# Side-chain replacements in a minibinder for a PadR domain

The chosen site on the transcription regulator PadR N-terminal domain-containing protein posed a mixed chemical problem. Its helices presented tyrosine rings, a proline and several glycines, while histidine, arginine and lysine side chains lay alongside them. A 73-residue helical minibinder had to cover the nonpolar surface while accommodating these polar and charged neighbors.

Target sequence: MNTKARKYIPLTEATYYILLSLVKPMHGYGIMQMVEEMTNGEVKLGPGTLYRNTTKLLKEKLIVEVASTDRKKCYELTPFGREVLELEYNRLQRSVRNGNSILGE

Starting binder sequence: ESLLEEFLRSLREAKNPEEMLEVFRFFYEVIIDVFEEEDDDGDLLKLFEELLRRALERFIEFRERENRENRRR

The predicted pose of the binder on its target:
Amino acid sequence: MNTKARKYIPLTEATYYILLSLVKPMHGYGIMQMVEEMTNGEVKLGPGTLYRNTTKLLKEKLIVEVASTDRKKCYELTPFGREVLELEYNRLQRSVRNGNSILGE
Amino acid sequence: ESLLEEFLRSLREAKNPEEMLEVFRFFYEVIIDVFEEEDDDGDLLKLFEELLRRALERFIEFRERENRENRRR
């Protein structure tokens, strides 16, 4: 079980933030806006980058399309996608802890 | 990179007509959302027209390549 999710780690920065933005269902433009907002403009997703990432995530079944009342394709995490996201989050936490032992006072 | 440049790159990476339609649909949805948030209808119409023209040219090019590959040699 956990070995399948570990094959996706580490995520690219774009993929990580895309998955974070899909903890609740969201459409493509909304993902771009959320990523820019949550990173205070440090990460700006272009539509092409988003397209390529969502296409891959759909194919690998980390996300699915969900019904939308306004004709926009919305996406949300699958349980597997949520597992991958959490593994990456934990990996990043470990990296920060390890770095603190050297860069901290 | 501009929206048009990203669209063209995504079109060039498409390997078949289905992928080209997916690229167009995705960018179309983005354009509609931008259009709804901004009061710039003239420039967006020109961008949309250019996207359509480039998509049509790409479809024609792909069909011509497919026809050449289906010919007997």
């Amino acid at each position: 079980m956990n070995t399948k999710a570990r094959k996706y780690i580490p995520l690219t920065e774009a993929t990580y933030y895309i998955l974070l933005s899909l903890v609740k269902p969201m459409h493509g433009y909304g993902i771009m806006q959320m990523v820019e907002e949550m990173t205070n403009g440090e990460v700006k997703l272009g539509p092409g980058t988003l397209y390529r990432n969502t296409t891959k995530l759909l194919k690998e079944k980390l996300i699915v399309e969900v019904a939308s009342t306004d004709r926009k394709k919305c996406y949300e995490l699958t349980p597997f996608g949520r597992e991958v996201l959490e593994l990456e989050y934990n990996r990043l936490q470990r990296s920060v802890r390890n770095g603190n032992s050297i860069l901290g006072e | 990179e501009s929206l048009l440049e990203e669209f063209l790159r995504s079109l060039r990476e498409a390997k078949n007509p289905e992928e080209m339609l997916e690229v167009f649909r995705f960018f179309y949805e983005v354009i509609i959302d931008v259009f709804e948030e901004e009061d710039d209808d003239g420039d967006l119409l020109k961008l949309f027209e250019e996207l359509l023209r480039r998509a049509l040219e790409r479809f024609i090019e792909f069909r011509e390549r497919e026809n050449r590959e289906n010919r007997r040699r």

In the starting model, the binder's first helix lay against target G46, P47 and G48. Its second helix ran from target Y51 across P47 to Y29 and K72. A script chose the replacements, and each variant was built on and compared with the baseline, meaning the leading design at that point. All structures and outcomes came from computational prediction, and none was measured.

## 1. F26Y

F26Y came out behind in the prediction and was discarded. Binder F26 had rested against target P47, L50 and Y51, whereas the variant could not be placed reliably on the target. Tyrosine adds only a hydroxyl to the ring, so this nonpolar spot may have lacked either room or a hydrogen-bonding partner for it.

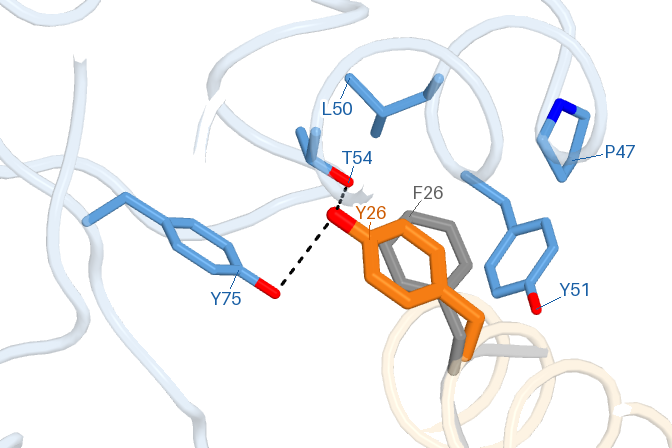
F26Y near target P47, L50 and Y51, with the old side chain in gray, the new one in orange and target residues in blue. Here and below, any dashes link polar atoms that lie close in one sampled model; a bond that most other predictions lack is treated as absent in the text.

## 2. F27M and E37D

The variant with F27M and E37D also came out behind, and its binding geometry was uncertain. Binder F27 had covered target P47 and G48, while binder E37 had hydrogen-bonded to target Y29 and Q33. Methionine lacks a flat ring and aspartate has less reach than glutamate, so either replacement could have been responsible. Neither was kept.

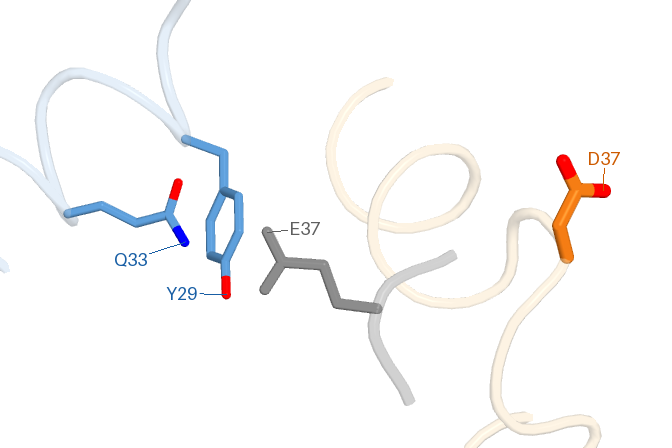
E37D beside target Y29 and Q33, with the variant superimposed on the earlier design's pose.

## 3. E1S and V30L

Together, E1S and V30L came out ahead in the prediction and formed the new baseline. Binder V30 had only grazed target Y29 and P47, but the longer leucine settled against both and reached target M32. Binder F27 also met target Y51, binder F26 lost contact with target P47, and the hydrogen bond to target Y29 passed from binder E37 to E38. Position 1 made no lasting contact in either form. Better filling by leucine was therefore the likelier explanation, although it was not tested alone.

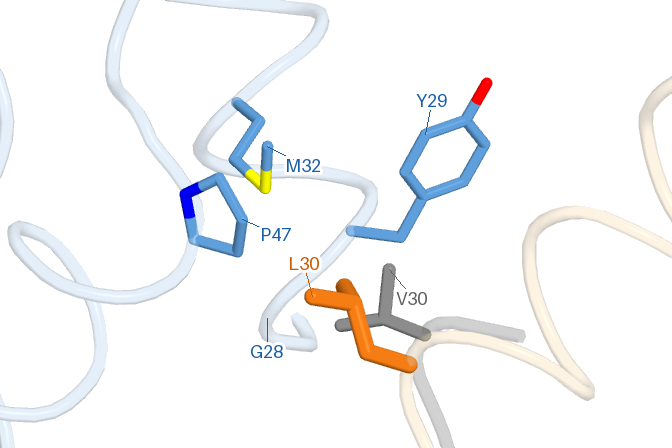
V30L among target G28, Y29, M32 and P47.

## 4. R9A and E36Y

R9A with E36Y came out level with the baseline and was not adopted. Alanine removed a positive charge near target R52, and tyrosine gave up the marginal contact of binder E36 with target K72. The salt bridge from binder D33 to that lysine also disappeared. These changes either mattered little or offset one another.

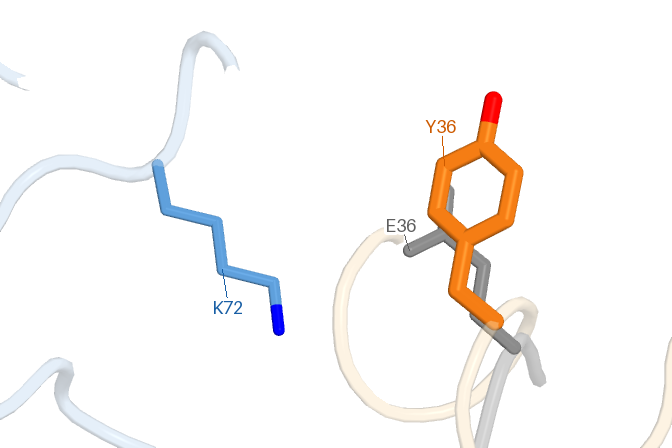
E36Y near target K72.

## 5. F26M and L30H

The prediction put F26M with L30H behind the baseline, which stayed in place. Binder F26 had lain against target L50 and Y51, and binder L30 against target Y29, M32 and P47. No dependable model of the new complex emerged. Losing an aromatic ring and putting a polar imidazole on a nonpolar patch were both plausible causes.

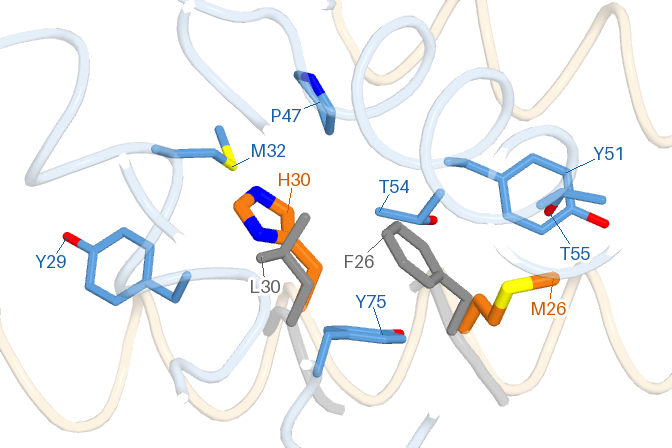
F26M and L30H near target Y29, M32, P47 and Y51, with the variant superimposed on the earlier design's pose.

## 6. E22D and F26M

Combining E22D with F26M left the variant far behind, again without a trustworthy placement, and it was dropped. Binder E22 had merely brushed target Y51, whereas binder F26 had engaged both Y51 and L50. Every variant that replaced F26 had now lost ground, suggesting that the phenyl ring suited this spot, although a contribution from E22D could not be excluded.

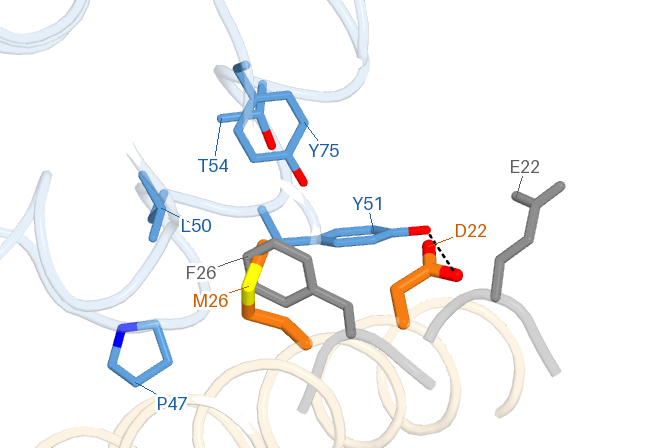
F26M and E22D near target P47, L50 and Y51.

## 7. E19Y and L30M

E19Y with L30M came out far behind in the prediction and was rejected. Binder E19 had been at the fringe of target Y51, and binder L30 had occupied the patch formed by target Y29, M32 and P47. The variant's position on the target was unresolved. Methionine is nonpolar, so any fault at position 30 probably lay in its unbranched, flexible shape, but the bulky new tyrosine might also have interfered.

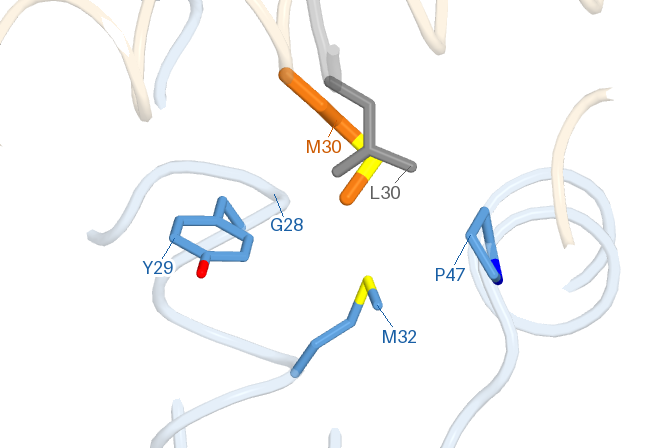
L30M beside target G28, Y29, M32 and P47.

## 8. E22A and V23A

The double replacement E22A and V23A made no clear difference to the prediction, and the baseline was retained. Binder A22 skimmed target Y51 as the glutamate had, and binder A23 preserved the valine's contact with that ring. A methyl group appeared to be enough at position 23.

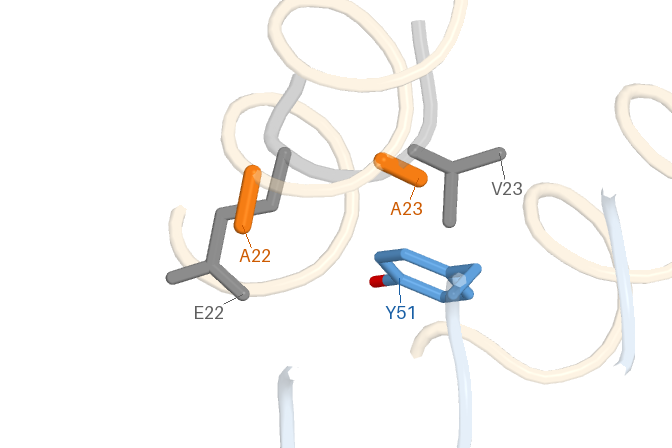
V23A and E22A beside target Y51.

## 9. E29R and E38R

Two charge reversals, E29R and E38R, came out about even with the baseline and were not kept. Binder R29 lay against the similarly positive target K73, which the glutamate had only just reached. Binder R38 lost the glutamate's hydrogen bond to target Y29, and binder D33 lost its salt bridge to target K72. The contacts did not explain why these seemingly unfavorable changes were tolerated.

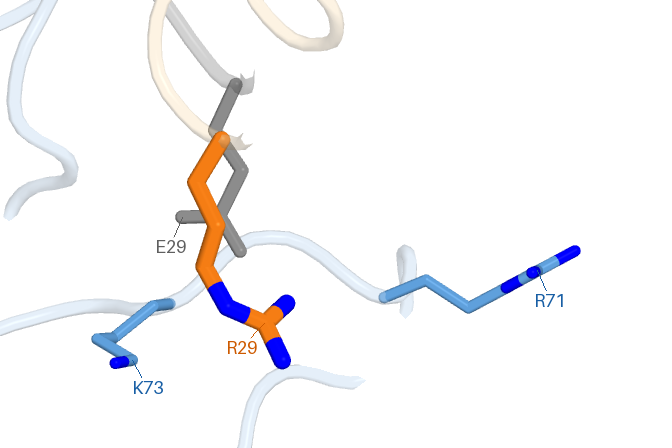
E29R near target R71 and K73.

## 10. R25Y and E38Q

With R25Y and E38Q, the variant neither gained nor lost ground, so the baseline stood. Tyrosine removed a positive charge near target K73, while glutamine did not maintain the hydrogen bond from binder E38 to target Y29. Neither new side chain held a contact, and binder F27 parted from target Y51. The E38 hydrogen bond again seemed dispensable.

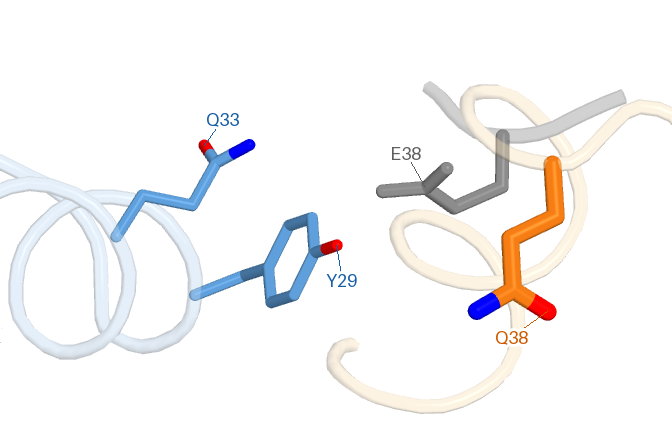
E38Q near target Y29 and Q33.

## 11. V34I

V34I came out ahead in the prediction and was carried forward. Binder position 34 lay against target Y29 both before and after the replacement. Isoleucine keeps valine's branching and adds one carbon, which may have covered the tyrosine ring more fully. It is also generally better suited to a helix.

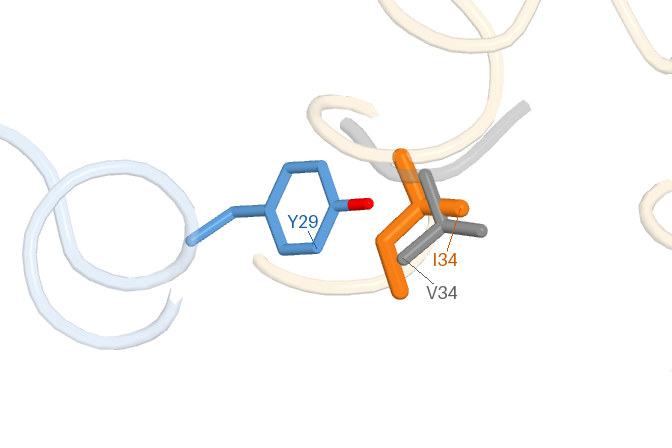
V34I against target Y29.

## 12. E29D and A55I

E29D with A55I finished level with the updated baseline and was set aside. In that baseline, binder E29 leaned on target K73 and formed a salt bridge with it. The shorter aspartate kept the charge pairing but lost the close packing. Binder position 55, on the third helix, stayed clear of the target with either side chain.

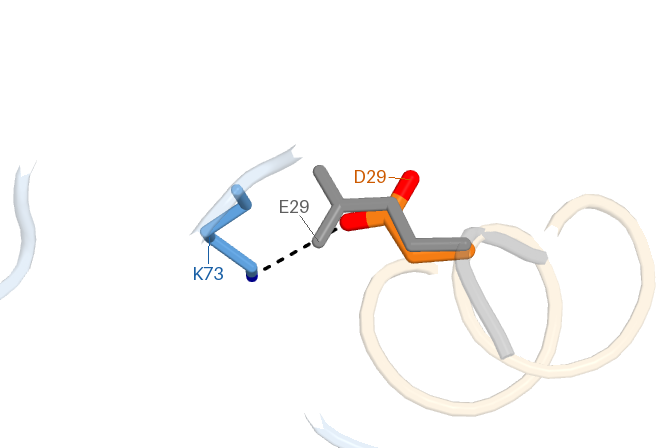
E29D beside target K73.

## 13. E6H and E37Q

The variant carrying E6H and E37Q came out far behind and was discarded. Histidine still touched target P47 but lost the contact and backbone hydrogen bond that binder E6 had made with target G48. Binder Q37 kept the glutamate's contacts with target Y29 and Q33, but not its hydrogen bond to H27 or salt bridge to K72. Binder E29 also lost its pairing with target K73, which binder R25 now touched. Two acidic groups were removed at once, so the setback could not be assigned to either.

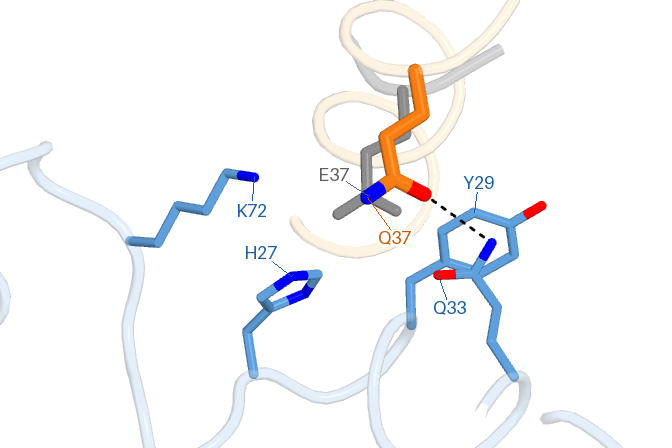
E37Q among target H27, Y29, Q33 and K72.

## 14. D33Q

D33Q left the prediction essentially unchanged and was not adopted. Binder D33 had rested against target H27, Y29 and K72. The longer, neutral glutamine left K72 and hydrogen-bonded to target H27 and the backbone of G28 and Y29. Meanwhile, the salt bridge to target K72 passed from binder E37 to E36. The new hydrogen bonds may simply have balanced what was lost.

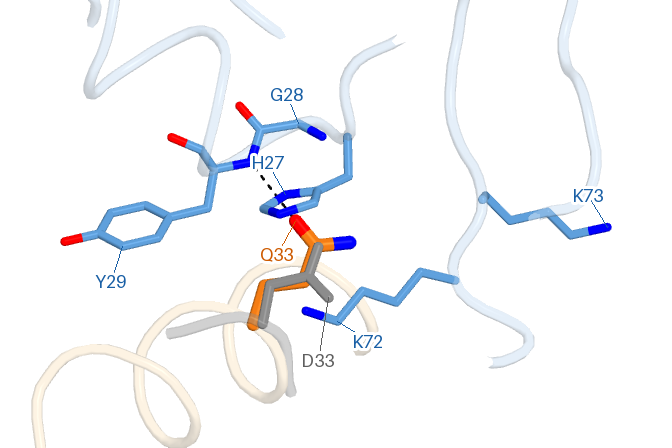
D33Q near target H27, G28, Y29 and K72.

## 15. S10V and D33Q

Pairing S10V with D33Q brought the variant out ahead, and both replacements entered the baseline. Binder S10 had been only loosely associated with target G48 and Y51, whereas valine set a nonpolar surface against the Y51 ring. Binder Q33 repeated its hydrogen bonds, and binder E13 gained a salt bridge to target R52. Binder E6 and F27 drew back from target G48 and Y51, respectively. Because D33Q alone had been neutral, the gain probably came from valine, by itself or in concert with glutamine.

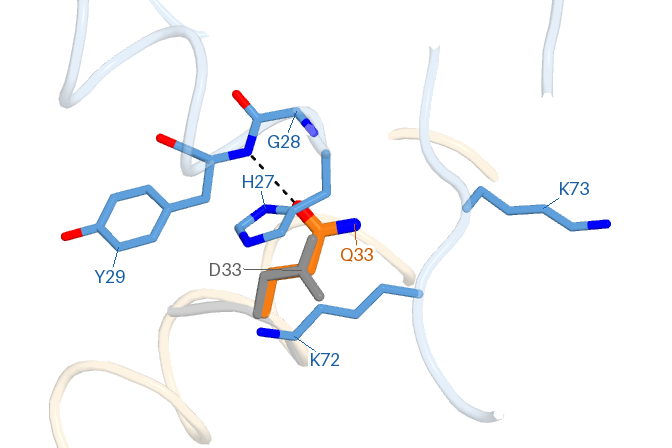
D33Q with target H27, G28, Y29 and K72.

## 16. L3I and R9E

L3I with R9E came out ahead in the prediction and became the baseline. Binder I3 retained the leucine's contact with target P47. Binder R9 had no persistent contact by this stage, and the glutamate just reached target R52. A negative charge near that arginine could have helped, as could a closer fit of isoleucine to the proline, but the two effects were not separated.

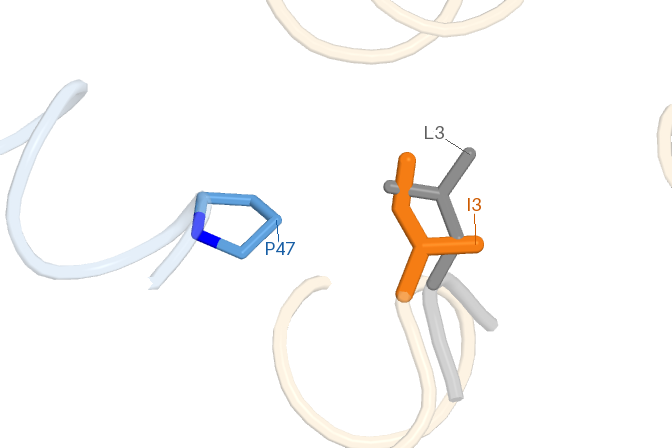
L3I against target P47.

## 17. V23A and E37G

V23A combined with E37G came out on a par with the baseline and was not kept. Binder A23 stayed against target Y51. Glycine gave up all the contacts of binder E37, with target H27, Y29 and K72. Binder Q33 moved against target Y29 but lost its hydrogen bond to target G28, and binder E38 lost its own to target Y29. The tolerance suggested that E37 was dispensable here and cast more suspicion on E6H in variant 13, although the baselines differed.

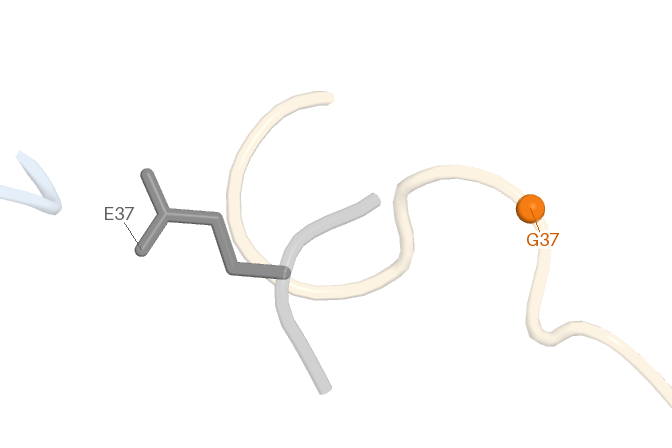
E37G, with the old binder superimposed on the new pose and no target residue near enough to be drawn.

## 18. F27S

F27S fell far behind in the prediction and was rejected. Binder F27 had covered target P47, which the small, polar serine did not reach. Binder E6 also lost its hydrogen bond to the backbone of target G48. New contacts from binder F7, E13 and L30 to target P47, R52 and G28, respectively, did not compensate. As the sole replacement, F27S pointed to a need for a large nonpolar side chain over the proline.

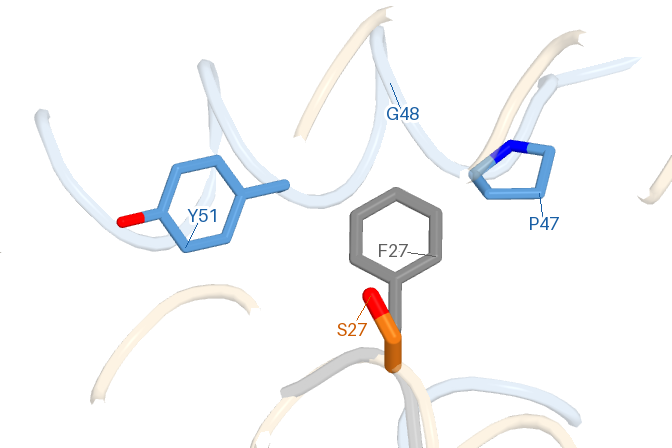
F27S near target P47, G48 and Y51.

## 19. V23A

On its own, V23A came out level, and the baseline kept its valine. Alanine maintained the contact with target Y51, as it had in variants 8 and 17. The extra bulk of valine apparently added little at this position.

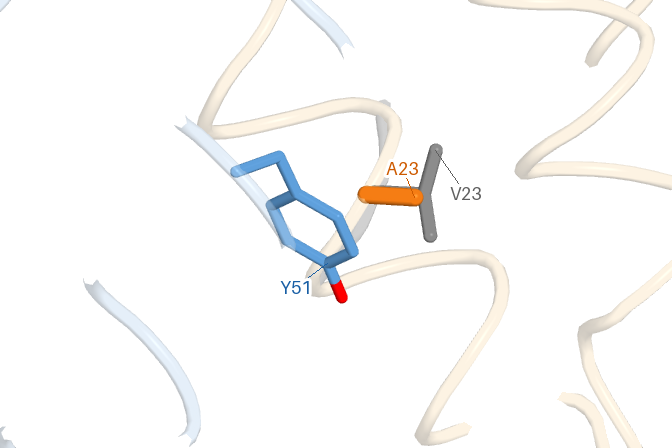
V23A beside target Y51.

## The resulting design

The best design overall was variant 16, which carried E1S, L3I, R9E, S10V, V30L, D33Q and V34I. It came out far ahead of the starting binder, and its interface was predicted with confidence.

Final binder sequence: SSILEEFLEVLREAKNPEEMLEVFRFFYELIIQIFEEEDDDGDLLKLFEELLRRALERFIEFRERENRENRRR

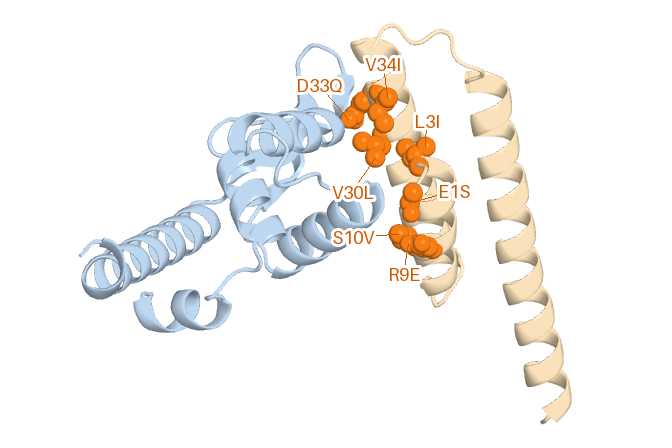
The whole final complex, with the target in pale blue, the binder in pale orange and side chains differing from the start as orange spheres.

## What the predictions favored at this site

The predictions favored well-fitted nonpolar side chains across target Y29, M32, P47, L50 and Y51. The clearest evidence supported binder F26 against target L50 and Y51, F27 over target P47, and I34 against target Y29. Binder L30 between target Y29, M32 and P47, V10 on target Y51, and I3 on target P47 each arrived in a successful pair of replacements. At binder position 23, either valine or alanine served.

Among the polar contacts, the hydrogen bond from binder E6 to the backbone of target G48 appeared worth preserving, since it was missing from two variants that fell far behind. Binder Q33 suited target H27 and the neighboring backbone but gave no gain alone. Binder E13, E29 and E37 complemented target R52, K73 and K72, respectively, yet variants lacking the acid at position 29, 37 or 38 could still come out level.

The predictions argued most directly against adding a hydroxyl to binder F26 or shrinking F27 to serine. Methionine at binder position 26, 27 or 30, and histidine at 6 or 30, appeared only in variants that came out behind, though always alongside a second replacement.